Redesigning a minibinder against a Bacteroides IS110-like transposase domain

A tryptophan lies at the heart of this binding site, on a helix that also presents a tyrosine and a second tryptophan. Nearby are a patch of leucines and alanines, a strand edge and several basic side chains. The target is a transposase IS110-like N-terminal domain-containing protein from Bacteroides, and the sequence shown may be one domain of it.

Target: MRIVCGLDVHKDSVFVCILNEKGEKFEAKYGVLTPELEELHQLLLTHEVKEVTMESTSIYWYPIWRILSDIECLKLVNPLLHQAASRQKK

Starting binder, 66 residues: MSLEEYLEEALEAAKKGDEKEAKKIIEEMIEDEDFKEIGLILKEPPRDMSDLRKMTKFLLNQVRNQ

Folding the sequences together gives this model.
């Protein structure tokens, strides 16, 4: 069964949505200090999540990136990175 | 240089443990207004060369998959 997770990352909180193929959804909110991010990591392991997409502005995704280093399919949607990646030099 | 090219060069320097070359590439990014913020993220202390390698590889993968 395919299980995907979206993270909406803010300065002081992370909103979690885990969705399976049947459309069943789990939502939670965590703080960004290490004990809470460890709980987030355990939540993802418990739900057998293998695909995570983070949406974040600025650098707020960094501590989550460090905690989720074992997630093989981790993606980042970040306006700063997107803007830099679209630039070319003549 | 493109962002992808900067990230590729920084990744290769980090793989070799060439701290001097890695810092040079990051400073070049910081001097370019288009890449300044990404360069500052890569410069953030206290980063060792192993951590730099992982972050640079992650960012490069995001750039290539867009």
């Amino acid at each position: 069964m395919r299980i995907v997770c979206g993270l909406d990352v803010h300065k002081d909180s992370v909103f979690v949505c885990i969705l399976n193929e049947k459309g069943e959804k789990f939502e939670a909110k965590y703080g960004v200090l290490t004990p809470e991010l460890e709980e987030l990591h355990q939540l993802l392991l418990t739900h057998e999540v293998k695909e995570v997409t983070m949406e974040s502005t600025s650098i707020y995704w960094y501590p989550i990136w460090r905690i989720l280093s074992d997630i093989e399919c981790l993606k980042l949607v970040n306006p700063l990175l997107h803007q830099a990646a679209s630039r070319q030099k003549k | 240089m493109s962002l992808e090219e900067y990230l590729e060069e920084a990744l290769e320097a980090a793989k070799k443990g060439d701290e001097k070359e890695a810092k040079k590439i990051i400073e070049e990014m910081i001097e370019d207004e288009d890449f300044k913020e990404i360069g500052l993220i890569l410069k953030e202390p206290p980063r060792d060369m192993s951590d730099l390698r992982k972050m640079t590889k992650f960012l490069l993968n995001q750039v290539r998959n867009q």

All structures here are predictions, and every effect on binding is computed from them, not measured.

The binder's fourth helix lays Met55, Phe58 and Leu59 against target Trp61. Its third helix covers target Ile59, Leu80 and Leu81, while its first helix and a loop reach the region around target Ala84. Each mutant is made from the best design so far, called the reference, and compared with it.

1. I41M, in the binder's third helix, is predicted to strengthen binding. Isoleucine touches only target Ile59, whereas methionine reaches Leu80 as well. The longer, flexible side chain probably bridges these nonpolar residues more easily. This mutant becomes the reference.

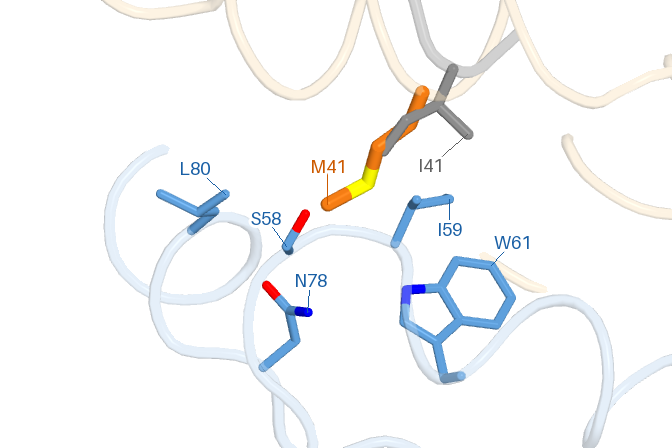
I41M with target Ser58, Ile59, Trp61, Asn78 and Leu80, showing the old side chain in gray, the new one in orange and target residues in blue. These views use one predicted model apiece and draw its polar contacts as dashes; the text goes by what most predictions agree on, which may be fewer bonds.

2. P45L in the third helix and K54R in the fourth are together predicted to be advantageous. Leu45 keeps proline's contacts with target Ile59 and Tyr62, including a hydrogen bond from its backbone to Tyr62. Arg54 rests on target Trp65 as lysine does, but comes near the like charge of target Arg66. Leucine may suit the helix better, although neither change can be credited alone. Both are carried forward.

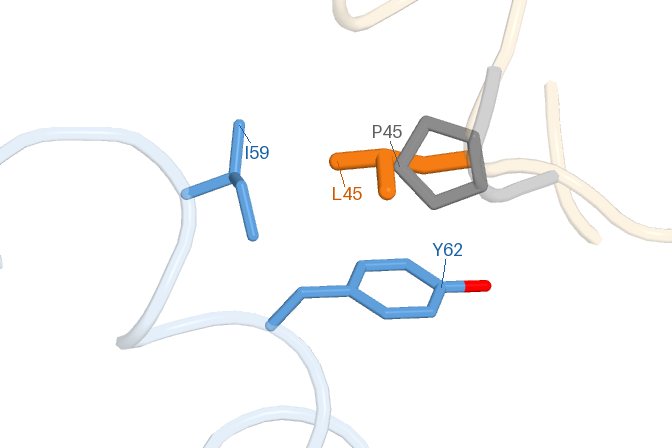
P45L beside target Ile59 and Tyr62.

3. M41L is predicted to weaken binding. Leucine stays against target Ile59 but gives up Leu80, much like the original isoleucine. In this background, reach seems to matter in addition to hydrophobicity. The reference keeps Met41.

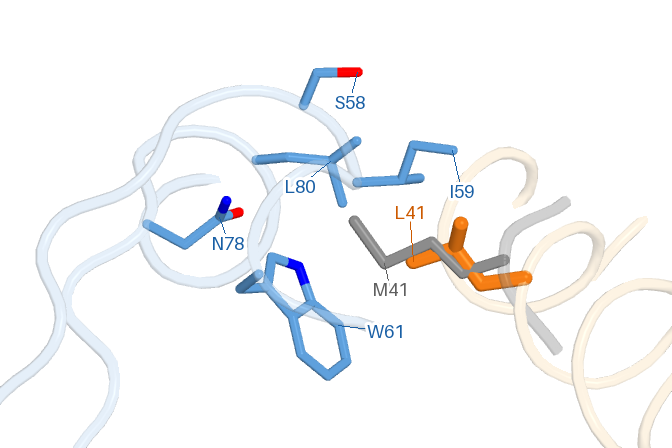
M41L among target Ser58, Ile59, Trp61, Asn78 and Leu80.

4. The fourth-helix change Q62N is predicted to be tolerated. Glutamine hydrogen-bonds to the target's strand backbone at Leu74 and Leu76. The shorter asparagine retains the Leu76 bond and contact with target Lys75, but loses the Leu74 bond and contact with target Leu81. A partial hold on the strand appears sufficient, but with no gain, Gln62 stays.

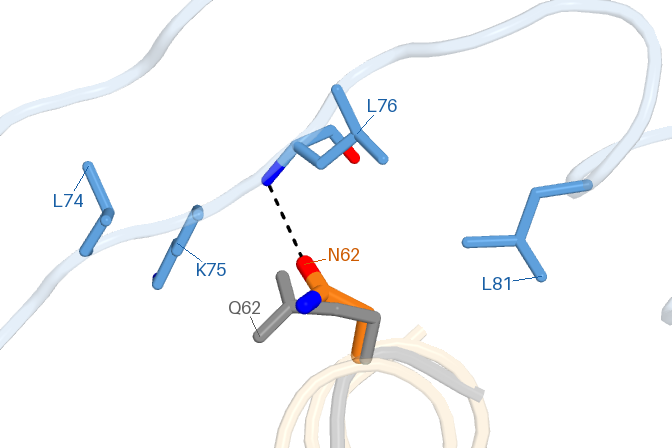
Q62N with target Leu74, Lys75, Leu76 and Leu81.

5. Combining I38K and L45I, both in the third helix, is predicted to be severely damaging. The mutant cannot be placed reliably on the target, so its contacts are unknown. In the reference, Ile38 sits against target Leu80, Leu81 and Ala84, where burying a lysine charge would probably be costly. Isoleucine at binder position 45 could also fit less well against target Ile59 and Tyr62. Neither change is kept.

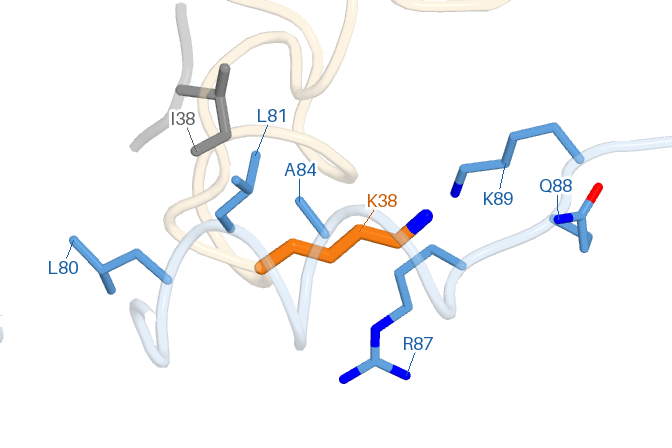
I38K, with the mutant laid onto the earlier design's pose, near target Leu80, Leu81, Ala84 and Arg87.

6. L45V with V63F is predicted to be very harmful. Val45 still meets target Ile59 and Tyr62, but its backbone hydrogen bond to Tyr62 is gone. Near the end of the fourth helix, Phe63 keeps target Ala85 and trades Leu81 for Gln88. Binder Asp34 loses its salt bridge to target Arg87, and binder Phe35 and Leu3 part from target Arg87 and Ala85, respectively. The bulky ring may displace this end of the interface, though its effect is not isolated. The reference stands.

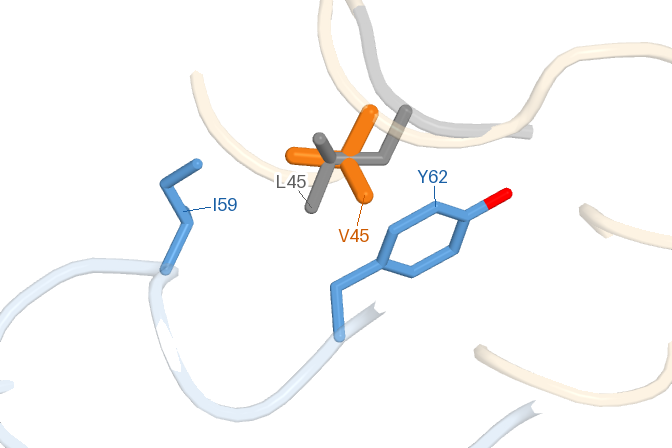
L45V next to target Ile59 and Tyr62.

7. In the first helix, L3Q is predicted to weaken binding greatly. Leucine covers target Ala84 and Ala85, while glutamine instead touches target Leu81 and hydrogen-bonds to the backbone of Leu80. Binder Ile38 loses target Leu81 and Ala84, and binder Gln62 loses its bond to target Leu74. The new hydrogen bond apparently cannot repay the disturbed nonpolar packing, and Leu3 is retained.

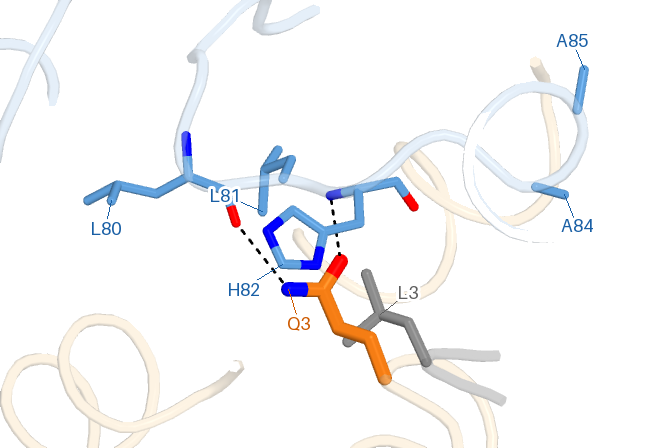
L3Q with target Leu80, Leu81, His82, Ala84 and Ala85.

8. R54V is predicted to be harmless. Valine still contacts target Trp65 and removes a positive charge from beside target Arg66. Meanwhile, binder Arg47 loses contact with that arginine, and binder Asp51 loses its hydrogen bond to target Tyr62. These effects may cancel, or each may be small. The reference is unchanged.

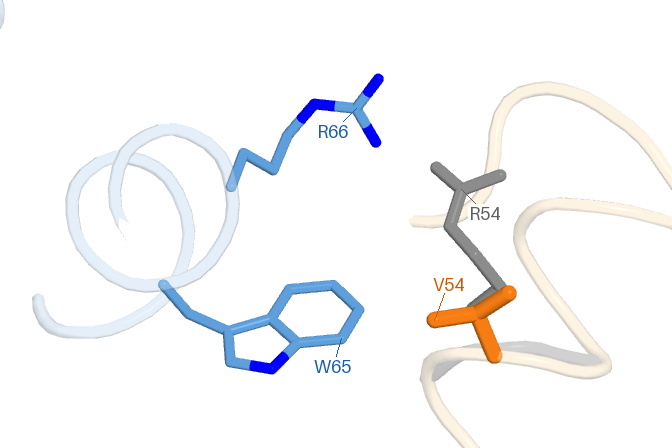
R54V beside target Trp65 and Arg66.

9. At the same position, R54M is predicted to be neutral. Methionine also lies against target Trp65 without bringing a charge near Arg66. Since arginine, valine and methionine fare alike, this position seems to accept varied side chains that touch the indole ring. Arg54 stays.

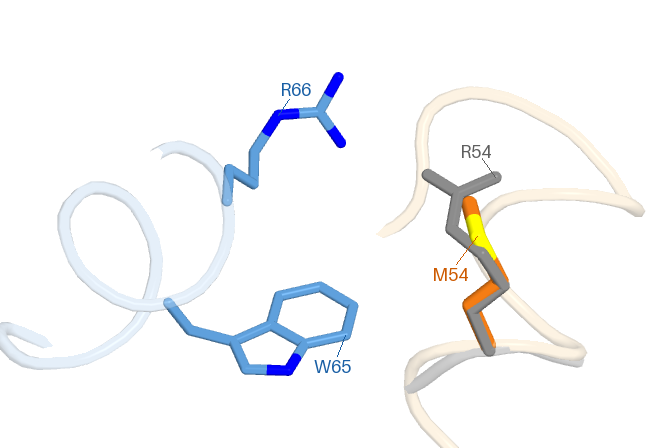
R54M beside target Trp65 and Arg66.

10. The change I38V is predicted to be tolerated. Valine, smaller by a methyl group, holds on to target Leu81 but no longer reaches Leu80 or Ala84. Binder Gln66 gains a hydrogen bond to target His82, which may compensate. A smaller aliphatic residue seems adequate here, but the reference retains Ile38.

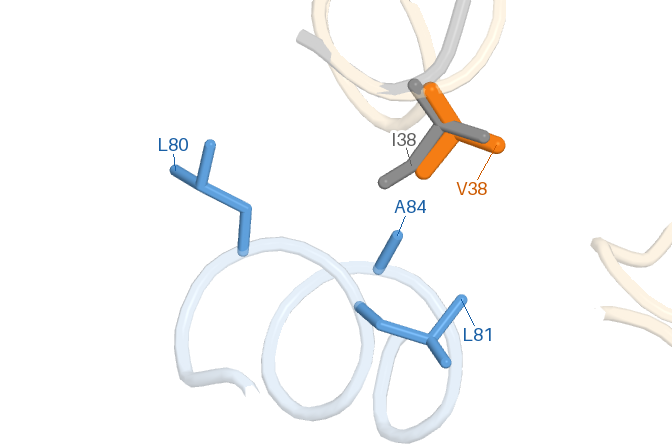
I38V with target Leu80, Leu81 and Ala84.

11. Pairing L3A with the loop change F35W is predicted to be harmful. Ala3 touches target Ala84 but not Ala85. Trp35 keeps target Ala84 and Arg87 and exchanges Lys89 for Gln83. Although binder Val63 and Gln66 gain contacts with the target alanines, binder Ile38 loses target Leu81 and Ala84, and binder Asp34 no longer leans on target Arg87. Either the smaller residue or the larger ring could unsettle this cluster, and both are dropped.

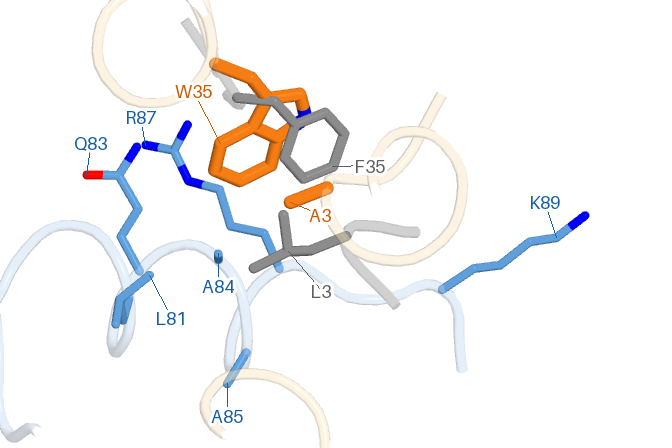
F35W and L3A around target Leu81, Gln83, Ala84, Ala85, Arg87 and Lys89.

12. M55Y and L59Q, in the middle of the fourth helix, are predicted to weaken binding sharply. No dependable arrangement of the complex emerges. In the reference, Met55 nestles among target Trp61, Tyr62 and Trp65, and Leu59 spans target Trp61 and Leu81. A rigid tyrosine may not fit among those rings, and glutamine would put a polar amide in a hydrophobic spot. Either could be responsible, and neither is adopted.

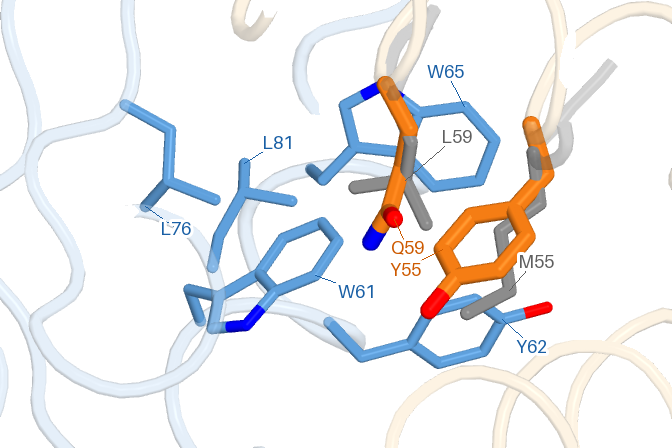
M55Y and L59Q with target Trp61, Tyr62, Trp65, Leu76 and Leu81.

13. D51E, early in the fourth helix, is predicted to be helpful. Glutamate preserves aspartate's salt bridge to target Arg66 and hydrogen bond to target Tyr62, and now also rests against that tyrosine. The extra methylene plausibly adds packing while keeping the charge pair. The gain comes even though binder Leu45 loses its backbone bond to Tyr62 and binder Val63 loses target Leu81. This mutant is the new reference.

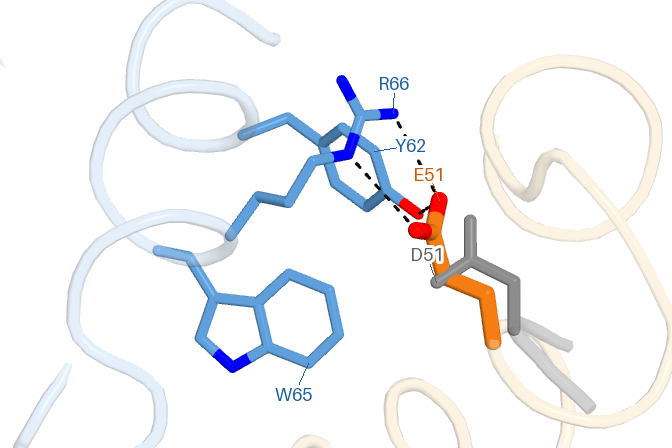
D51E with target Tyr62, Trp65 and Arg66.

14. M41L, now in a binder carrying Glu51, is predicted to be harmless. Leucine only grazes target Ile59 and Leu80. Binder Met55 loses target Trp61, while binder Arg54 gains a hydrogen bond to the backbone of target Arg66, perhaps offsetting the looser fit. The contrast with mutant 3 suggests that the cost of a change depends on the surrounding sequence. Met41 remains.

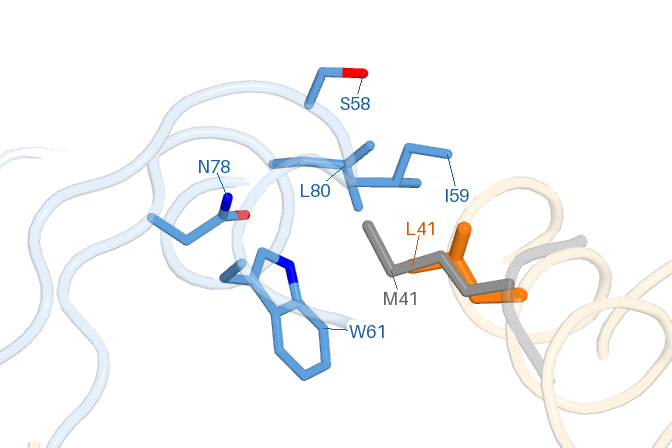
M41L near target Ser58, Ile59, Trp61, Asn78 and Leu80.

15. R47D, in the loop between the third and fourth helices, is predicted to be highly damaging. Arginine lies against target Arg66 despite their like charges, and aspartate, which might have paired with it, makes no stable target contact. Farther off, binder Met41 gains target Trp61, binder Phe35 loses target Lys89, and binder Ile38 loses target Leu81 and Ala84. Mutant 8 sheds the same arginine contact harmlessly, so local contacts do not explain this result, and a broader shift is possible. Arg47 is kept.

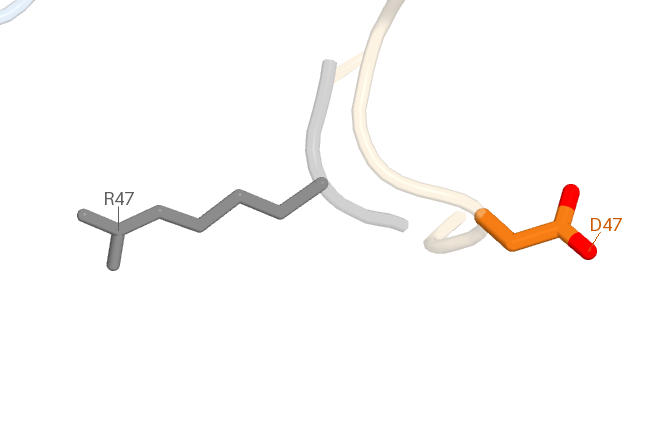
R47D, with the old binder laid onto the new pose and no target residue close enough to be drawn.

16. I38Y is predicted to weaken binding substantially. Tyrosine keeps isoleucine's contacts with target Leu80, Leu81 and Ala84 and adds hydrogen bonds to the backbone of both leucines. However, binder Leu3, Met41 and Met55 lose target Ala85, Leu80 and Trp61, respectively. The large ring probably makes room for itself at the expense of packing elsewhere, and Ile38 stays.

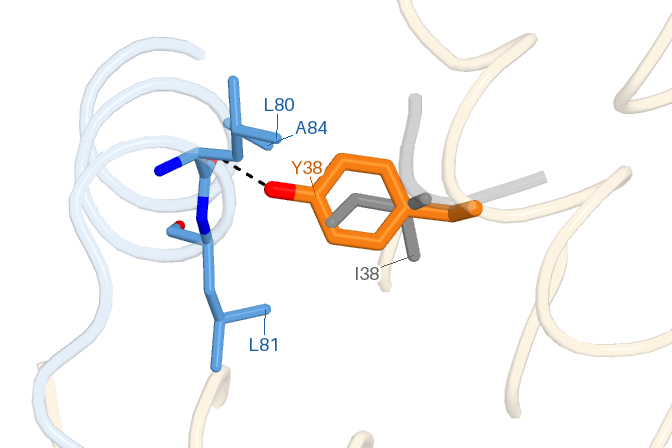
I38Y against target Leu80, Leu81 and Ala84.

The best design overall is mutant 13, which carries I41M, P45L, D51E and K54R. Its interface is modelled with confidence, and it is predicted to bind far better than the starting binder.

Final binder: MSLEEYLEEALEAAKKGDEKEAKKIIEEMIEDEDFKEIGLMLKELPRDMSELRRMTKFLLNQVRNQ

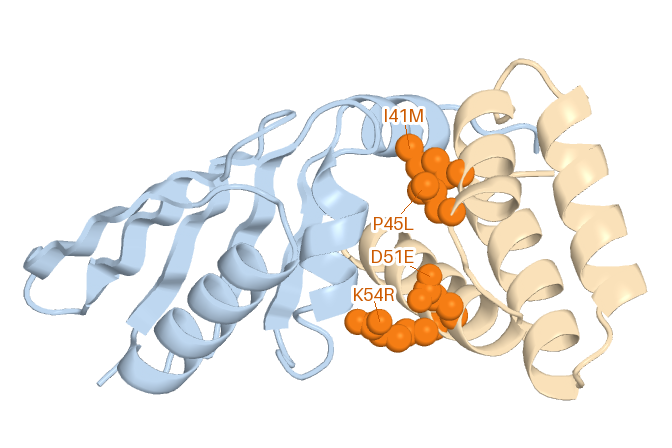
The whole final complex, with the target in pale blue, the binder in pale orange and the side chains that differ from the start as orange spheres.

For this target, the predictions favor a hydrophobic helix face, with binder Met55, Phe58 and Leu59 covering the surface around target Trp61 and Trp65. Beside it, they favor glutamate at binder position 51 to engage target Tyr62 and Arg66, and methionine at 41 to span target Ile59 and Leu80, although leucine serves as well once Glu51 is present. Binder Leu45 covers target Ile59 and Tyr62, but its own contribution is never isolated.

Around target Leu81 and Ala84, the models prefer leucine at binder position 3 and a compact aliphatic residue, isoleucine or valine, at 38. Either glutamine or asparagine at 62 can bond to the target strand, and position 54 accepts arginine, valine or methionine.

The predictions argue against glutamine at binder position 3, tyrosine at 38 and aspartate in place of Arg47. Less directly, the paired changes warn against adding charge, polarity or bulky rings to the nonpolar contact surface. A new hydrogen bond appears to be a poor trade when it disrupts the packing around it.